Target, a bacterial glutathione peroxidase: MTIAEIDLLLIDGTQGALALTDSKVTLVVNVASQCGLTPQYEGLVRLHDTYLEKGLVVLGVPCNQFMAQEPGSHEEIATFCSNNYGVDFPMTEKIEVNGEGRHALYEALTPVADSEGHSGDIRWNFEKFLIGRDGAVIGRFSPTVEPGDEAIISAIEAALIA

Starting nanobody, numbered sequentially along the chain: QVQLQESGGGLEQPGGSLRLSCATSGVGFIFIEMGWYRQAPGKQRELVATFSSRGYTYYADFVEGRFTISRDNAKNTVYLQMNGLRPEDTAVYYCHAVVMDRRTSSVYQYWGQGTQVTVSS

Modelled complex:
Amino acid sequence: MTIAEIDLLLIDGTQGALALTDSKVTLVVNVASQCGLTPQYEGLVRLHDTYLEKGLVVLGVPCNQFMAQEPGSHEEIATFCSNNYGVDFPMTEKIEVNGEGRHALYEALTPVADSEGHSGDIRWNFEKFLIGRDGAVIGRFSPTVEPGDEAIISAIEAALIA
Amino acid sequence: QVQLQESGGGLEQPGGSLRLSCATSGVGFIFIEMGWYRQAPGKQRELVATFSSRGYTYYADFVEGRFTISRDNAKNTVYLQMNGLRPEDTAVYYCHAVVMDRRTSSVYQYWGQGTQVTVSS
Repeated sequence: MTIAEIDLLLIDGTQGALALTDSKVTLVVNVASQCGLTPQYEGLVRLHDTYLEKGLVVLGVPCNQFMAQEPGSHEEIATFCSNNYGVDFPMTEKIEVNGEGRHALYEALTPVADSEGHSGDIRWNFEKFLIGRDGAVIGRFSPTVEPGDEAIISAIEAALIA
Repeated sequence: QVQLQESGGGLEQPGGSLRLSCATSGVGFIFIEMGWYRQAPGKQRELVATFSSRGYTYYADFVEGRFTISRDNAKNTVYLQMNGLRPEDTAVYYCHAVVMDRRTSSVYQYWGQGTQVTVSS
């Protein structure tokens, strides 16, 4: 089973959010509208715009598990993202990323460690995973690593060339 | 090293009020997200209210407008004003902080020791 084969809806209710990642380099980010890190959407849009034609997909995954900072409906979330940050990358339905109800996507992602050795549960909003074109999870980045950080940029560029 | 100290719990009658506070110390980080949780006997810990670093507030549905969270940023202290108390509000109330360390790219979670709120039936 590849990540692209995992069932997940887009935020508008259509199927196949992860099918968009097939043969792409994908940056998967659990997101929230009311977080101190929510301005990271600006950098995520910039990554998407910069690397889209080279084969990058940024995939936003709304999650309300971190102090209920994503409480809105899918319509409210989509409107917030569009109006406040001009988000033009795909967003999924709201899912759980930790705990008993953890979505299969995050069962596949969370075994991977970041450069500081953290694996397992998602720590907070805006934790990031990089998935190579072959579906392998090749990077994990703490919530505090900004989208424009050299570590993320270098990892994306390396993955796009592979 | 972040330390959380809750206070303000106690015994109250239905319809009464209590004000909880949670003071933080040892903070040198850029972002602190804070909230109040509670755990009643035999139940799972549940979110009551949060006050995000961007000024957003969230309240669980069971609060029904009775509680107000506020934050004094200069003191890194959050308050929970609890009005219209009901017997079902009886629980240990915990302050929770998520601190993002700007130097190590680390995220730390801290819990207070809890303060008991008891509302007579």

All structures and binding outcomes here are predictions from a modeled interface, not measurements.

## Variant 1

Q: What does E33D+G35D+V98L+S106Y do to the nanobody?

A: By the model, it becomes far less likely to bind, and no reliable pose emerges. In the starting design, binder E33 hydrogen-bonds to target Q69 and the G36 backbone, while binder V98 rests on target W124. G35D adds a charge near the target's greasy M67, which may be costly, but the edits can't be judged separately. The start remains the running best.

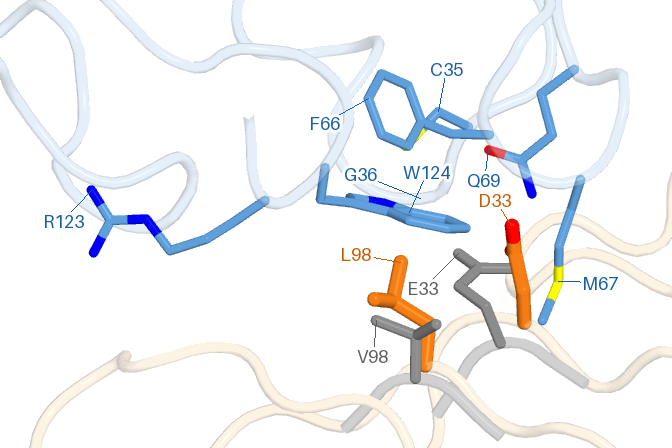
E33D and V98L near target G36, Q69 and W124, overlaid on the earlier pose, with old side chains gray, new ones orange and target residues blue. Here and below, any dashes link polar atoms that lie close in one sampled model; only those that persist from model to model count as bonds in the text.

## Variant 2

Q: How does F31I+T50Y+R54E fare?

A: Predicted binding falls sharply, again without a dependable pose. Binder F31 lies against target G36 and L37, and binder R54 against target C35, G36 and P39. Binder T50 both touches target M67 and hydrogen-bonds to its backbone, so a much larger tyrosine may not fit there.

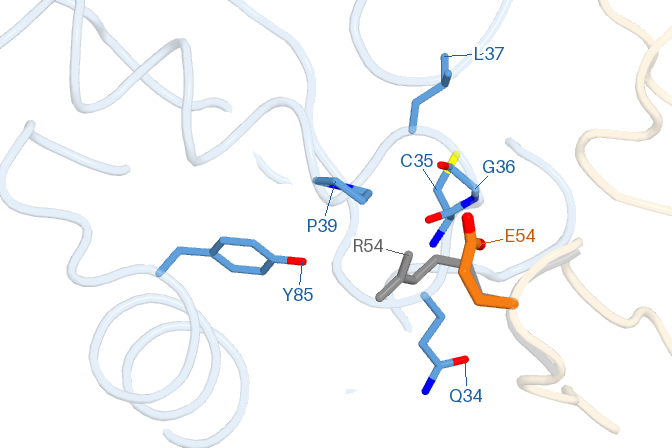
R54E near target C35, G36 and P39, overlaid on the earlier pose.

## Variant 3

Q: What happens with F31R+M100E+S105R?

A: This variant is more likely to bind, by the model, and becomes the running best. In CDR3, E100 keeps methionine's packing against target L37 and W124, gives up T144, and adds a hydrogen bond to W124. Binder R105 retains the backbone hydrogen bonds to target S142 and T144, while its long side chain reaches V145 and forms a salt bridge with D149. In CDR1, R31 trades ring packing for a hydrogen bond to the target's G36 backbone. The new polar partnerships plausibly help, though no edit can claim the gain alone.

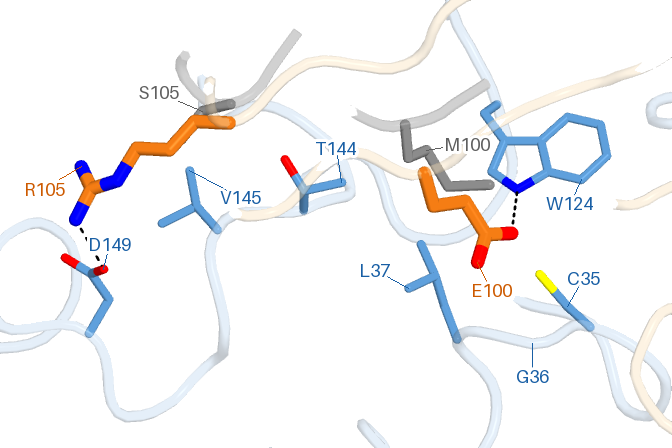
M100E and S105R with target L37, W124, V145 and D149.

## Variant 4

Q: With those edits in place, what does E33D+M34V+R54A+S106G do?

A: The predicted chance of binding rises, making this the new running best. Binder D33 no longer bonds to the target's G36 backbone, but still packs against M67 and W124 and bonds to Q69. Binder A54 gives up arginine's packing on target C35 and G36, G106 loses a backbone bond to target T144, and V34 stays marginal.

Elsewhere, binder L47 settles onto target M67 and binder S52 onto target Q69. Smaller side chains may let the nanobody seat better, although the contacts don't clearly explain the gain.

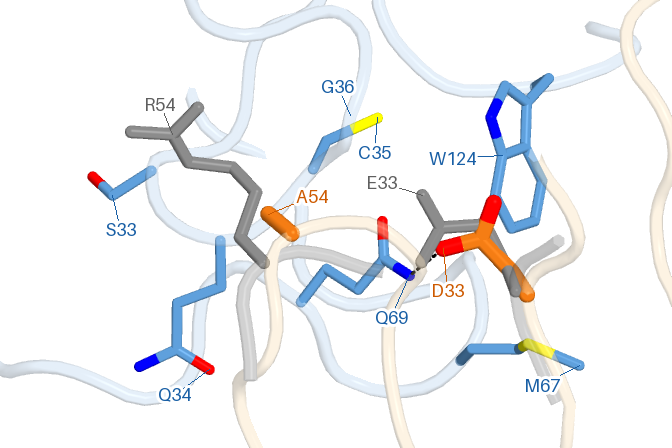
E33D and R54A with target C35, G36, M67, Q69 and W124.

## Variant 5

Q: Where does R31I+S53H+Y56F+V98T lead?

A: The model finds it much less likely to bind, and places it in a different pose. In CDR2, F56 meets target P39, whereas Y56 lay on Q34, and H53 only grazes target L37. Binder T98 still touches target W124, and position 31 has no steady contact before or after. The relocation suggests that the original fit is disturbed.

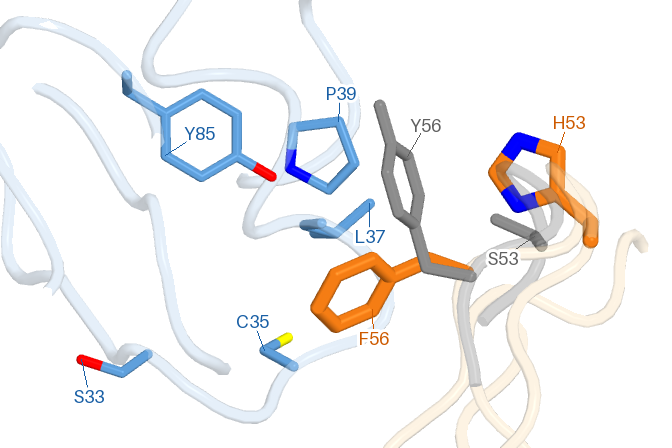
Y56F and S53H near target L37 and P39, with the old binder overlaid on the new pose.

## Variant 6

Q: What comes of V34E+S53D+A54P+Y56K?

A: A large drop in predicted binding, with a shifted pose. Binder K56 loses tyrosine's contact with target Q34, P54 finds no steady partner, and E34 and D53 stay peripheral. CDR1 gains contacts with target G36, L37 and W124, but CDR2 loses its bond to the M67 backbone and its packing on A68 and Q69. That loosened CDR2 probably outweighs the additions.

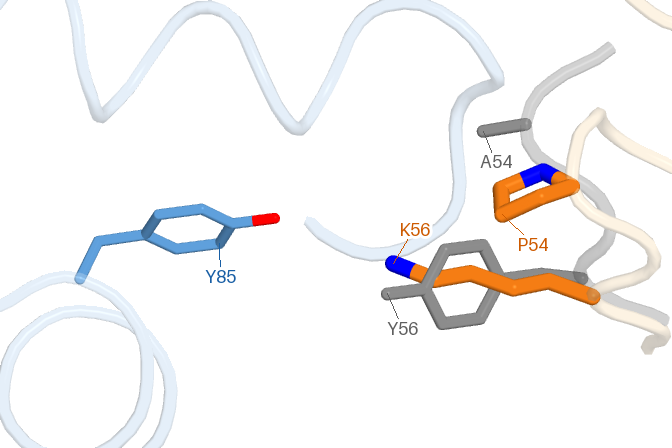
Y56K and A54P with target Y85, the old binder overlaid on the new pose.

## Variant 7

Q: How does the nanobody respond to D33E+A54G+R105S?

A: It is far less likely to bind, by the model. Binder E33 recovers its bond to the target's G36 backbone, while G54 loses alanine's faint contacts. Binder S105 keeps the backbone bonds to target S142 and T144 but reaches neither V145 nor D149. Losing that packing and salt bridge is a plausible cause, suggesting that arginine offers more than its backbone.

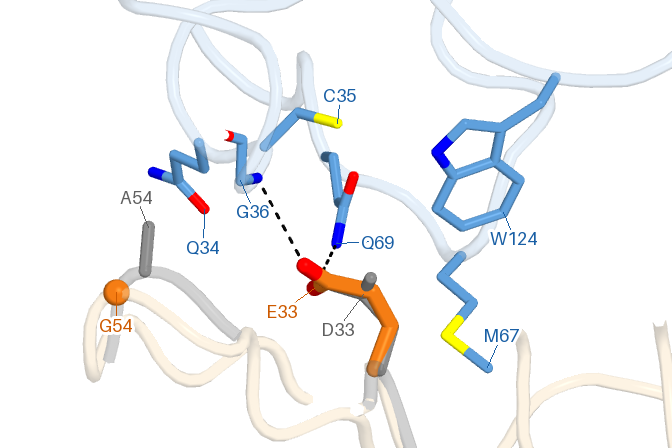
D33E and A54G with target G36, M67, Q69 and W124.

## Variant 8

Q: What is the effect of D33A+S53T+V98P?

A: Modeled binding is much poorer, with no trustworthy pose. Alanine cannot make binder D33's side-chain hydrogen bond to target Q69. Proline at binder position 98 removes a backbone NH and may distort the strand that presents valine to target W124. S53T alters a residue that hardly meets the target.

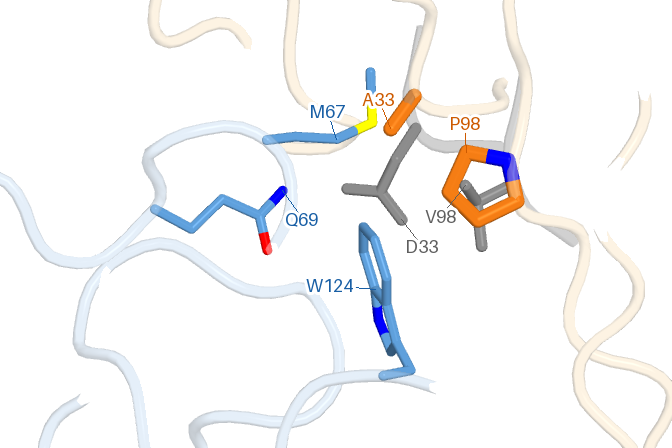
D33A and V98P with target M67, Q69 and W124.

## Variant 9

Q: And R31K+S53N+Y58P?

A: The model rates binding as far less likely. Binder P58 still touches target A68 but loses the tyrosine's contact with P71, and binder D33 comes off target M67. Binder N53 gains a bond to the target's G36 backbone, and K31, like arginine, has no steady partner. A broad ring may suit the A68 and P71 surface better than a compact, backbone-restricting proline.

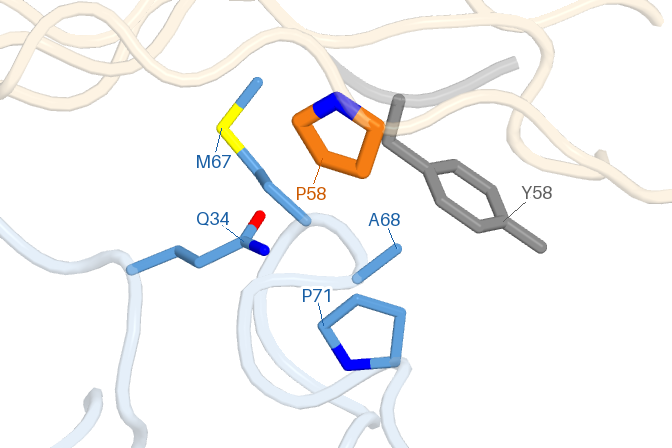
Y58P with target A68 and P71.

## Variant 10

Q: What does Y56H+Y58W+V98I+R102L change?

A: Binding becomes much less likely in the model. Binder H56 keeps target Q34 and binder I98 keeps target W124, but W58 holds only target A68, missing P71. Binder L102 loses arginine's slight contacts. Packing also disappears between binder H96 and target M67, and between binder E100 and target W124. Even chemically similar replacements seem able to unsettle this fit.

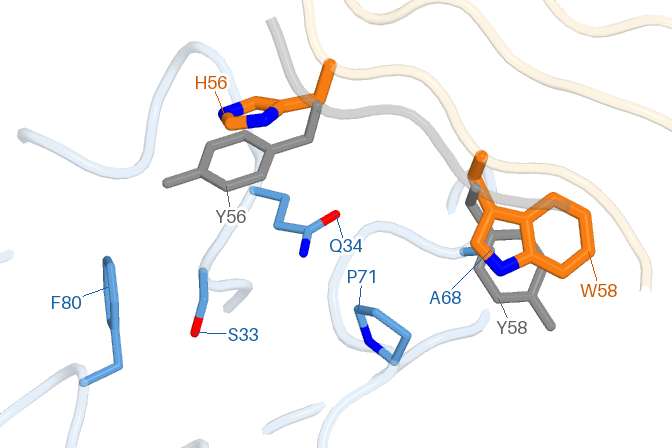
Y58W and Y56H with target Q34, A68 and P71.

## Variant 11

Q: How does G35D+Y56F+V107A turn out?

A: Far less likely to bind, by the model, which finds no reliable pose. Binder V107 packs against target W124 and P143, and alanine offers less nonpolar surface to those rings. Y56F removes a hydroxyl near target Q34. G35D appears in a second unplaced variant, consistent with a charge being unwelcome near target M67.

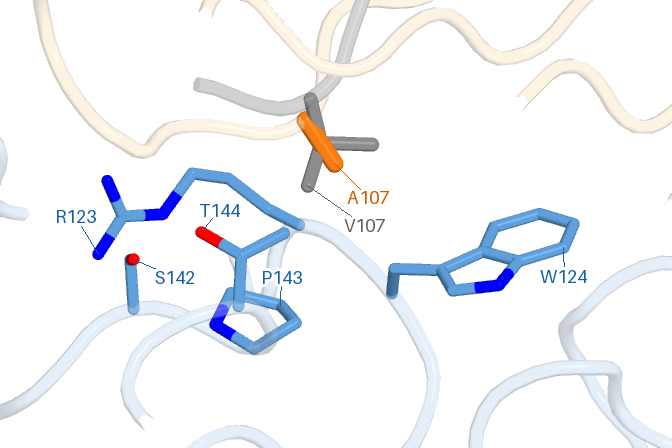
V107A with target W124 and P143.

## Variant 12

Q: What follows from G35V+V98W+D101G+R105L?

A: The predicted chance of binding plunges, and the pose is uncertain. Leucine cannot replace binder R105's salt bridge with target D149. G35V and V98W add bulk near target M67 and W124 respectively, where room may be limited. D101G removes a side chain that only brushes target T144.

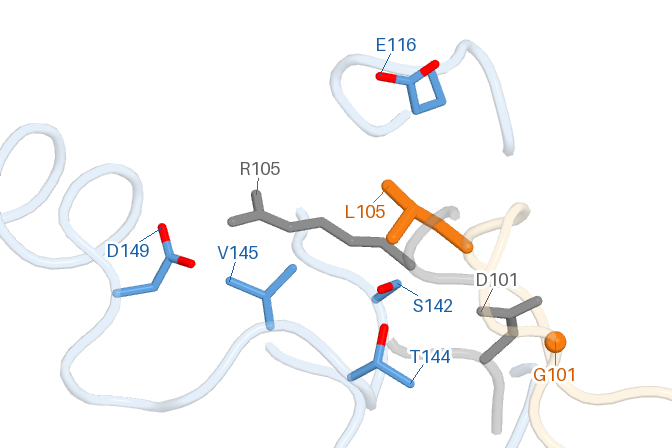
R105L and D101G with target T144, V145 and D149.

## Variant 13

Q: What about D33F+V98W+E100T+R102L?

A: The model gives it a much lower chance of binding and no dependable pose. Binder positions 33, 98 and 100 all meet target W124, so the new rings could crowd it. Phenylalanine also cannot hydrogen-bond to target Q69, and threonine may be too short to reproduce binder E100's bond to W124. R102L is peripheral.

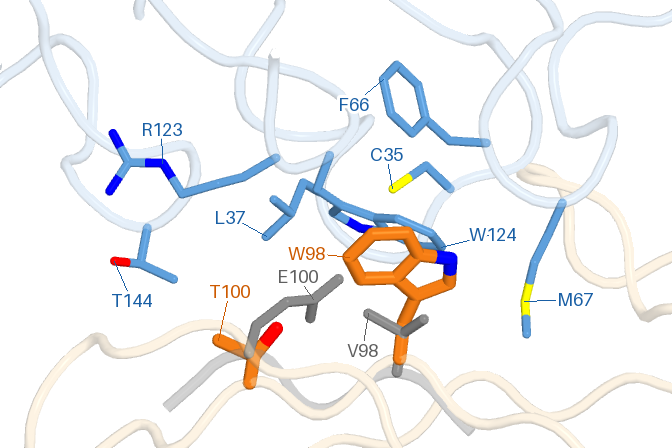
V98W and E100T near target L37 and W124, overlaid on the earlier pose.

## Variant 14

Q: How does A54G+Y58E+V98I compare with the running best?

A: It is far less likely to bind, by the model. Binder E58 hydrogen-bonds to target Q34 and touches P71 but leaves A68. Binder I98 adds target M67 to its W124 contact, while G54 has no steady partner and S52 comes off target Q69. These trades don't readily explain so large a drop.

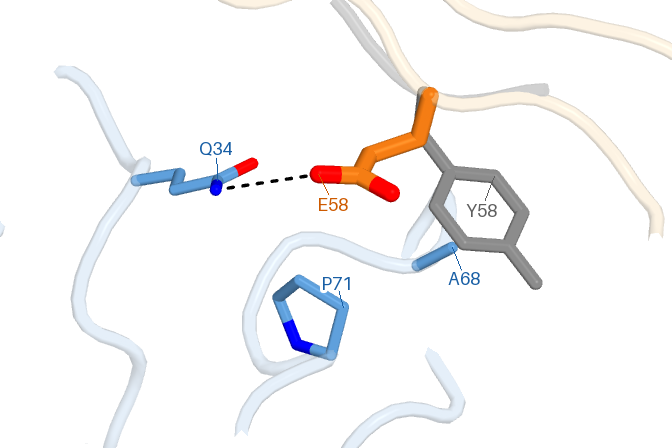
Y58E with target Q34, A68 and P71.

## Variant 15

Q: What does A97P+V98Y+R105D bring?

A: A steep fall in predicted binding. Binder D105 bonds to target S142 but loses T144, V145 and the salt bridge with D149, whose negative charge it may now repel. Binder Y98 still touches target W124 and P97 stays marginal, yet neighboring H96 leaves target M67 and E100 loses its bond to target W124. CDR3 appears to sit less well overall.

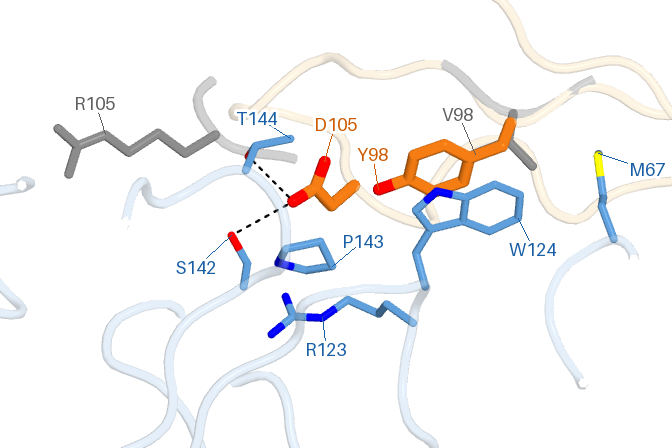
R105D and V98Y near target W124 and S142, with the old binder overlaid on the new pose.

## Variant 16

Q: What is the result of D33I+A54L+D101Q?

A: By the model, binding is much less likely, and no pose is convincing. Like alanine and phenylalanine, isoleucine at binder position 33 cannot offer a side-chain bond to target Q69. A54L enlarges a residue near target C35 and G36, and D101Q neutralizes one near target T144. Their separate effects are unknown.

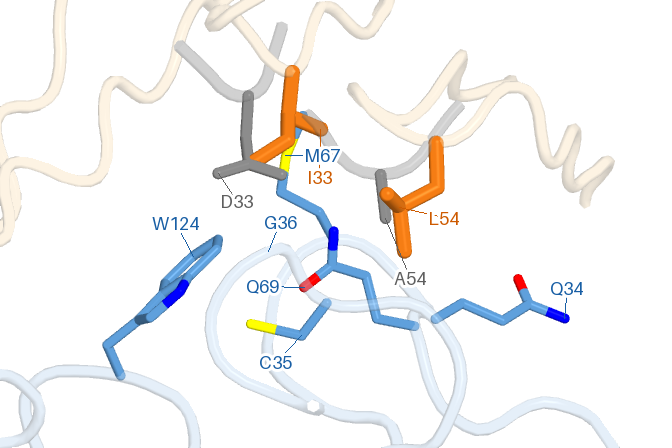
D33I and A54L with target C35, G36, M67 and Q69.

## What this target wants

Variant 4 is the overall best, carrying F31R+E33D+M34V+R54A+M100E+S105R+S106G. It is far more likely to bind than the start, by the model, and its predicted interface is confident.

Final sequence: QVQLQESGGGLEQPGGSLRLSCATSGVGFIRIDVGWYRQAPGKQRELVATFSSAGYTYYADFVEGRFTISRDNAKNTVYLQMNGLRPEDTAVYYCHAVVEDRRTRGVYQYWGQGTQVTVSS

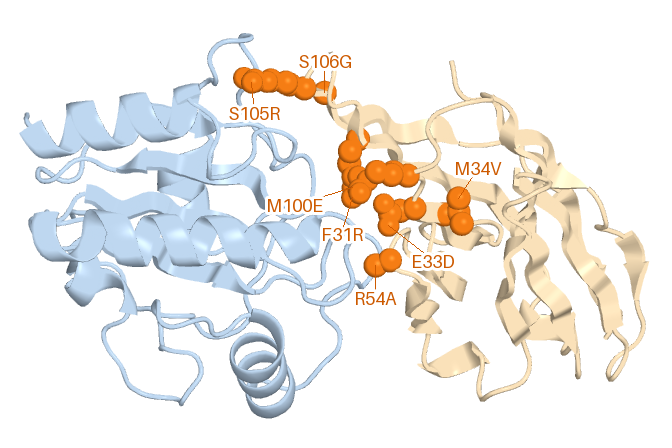
The final complex, with the target pale blue, the binder pale orange and side chains that differ from the start as orange spheres.

Since every variant combines edits, the preferences at individual positions are inferences.

The predictions favor surrounding target M67 and W124 with closely fitting side chains. Binder L47, T50 and H96 meet M67, while the compact, nonpolar V98 and V107 meet W124. Acidic residues add both packing and hydrogen bonds: binder D33 touches both target residues and bonds to Q69, and binder E100 bonds to W124 while resting on L37.

On one flank, they favor a long, positive side chain at binder position 105, where arginine reaches target V145 and D149. On the other, they favor binder Y56 against target Q34 and binder Y58 across target A68 and P71, with the small hydroxyl-bearing T50 and S52 bonding to the target backbone.

The changes to avoid, going by the predictions, are nonpolar residues at binder position 33, added bulk or charge at 35, replacements for V98 or either CDR2 tyrosine, and loss of the positive charge at 105. A new hydrogen bond is not enough by itself, as several variants gain one and still fare far worse in the model.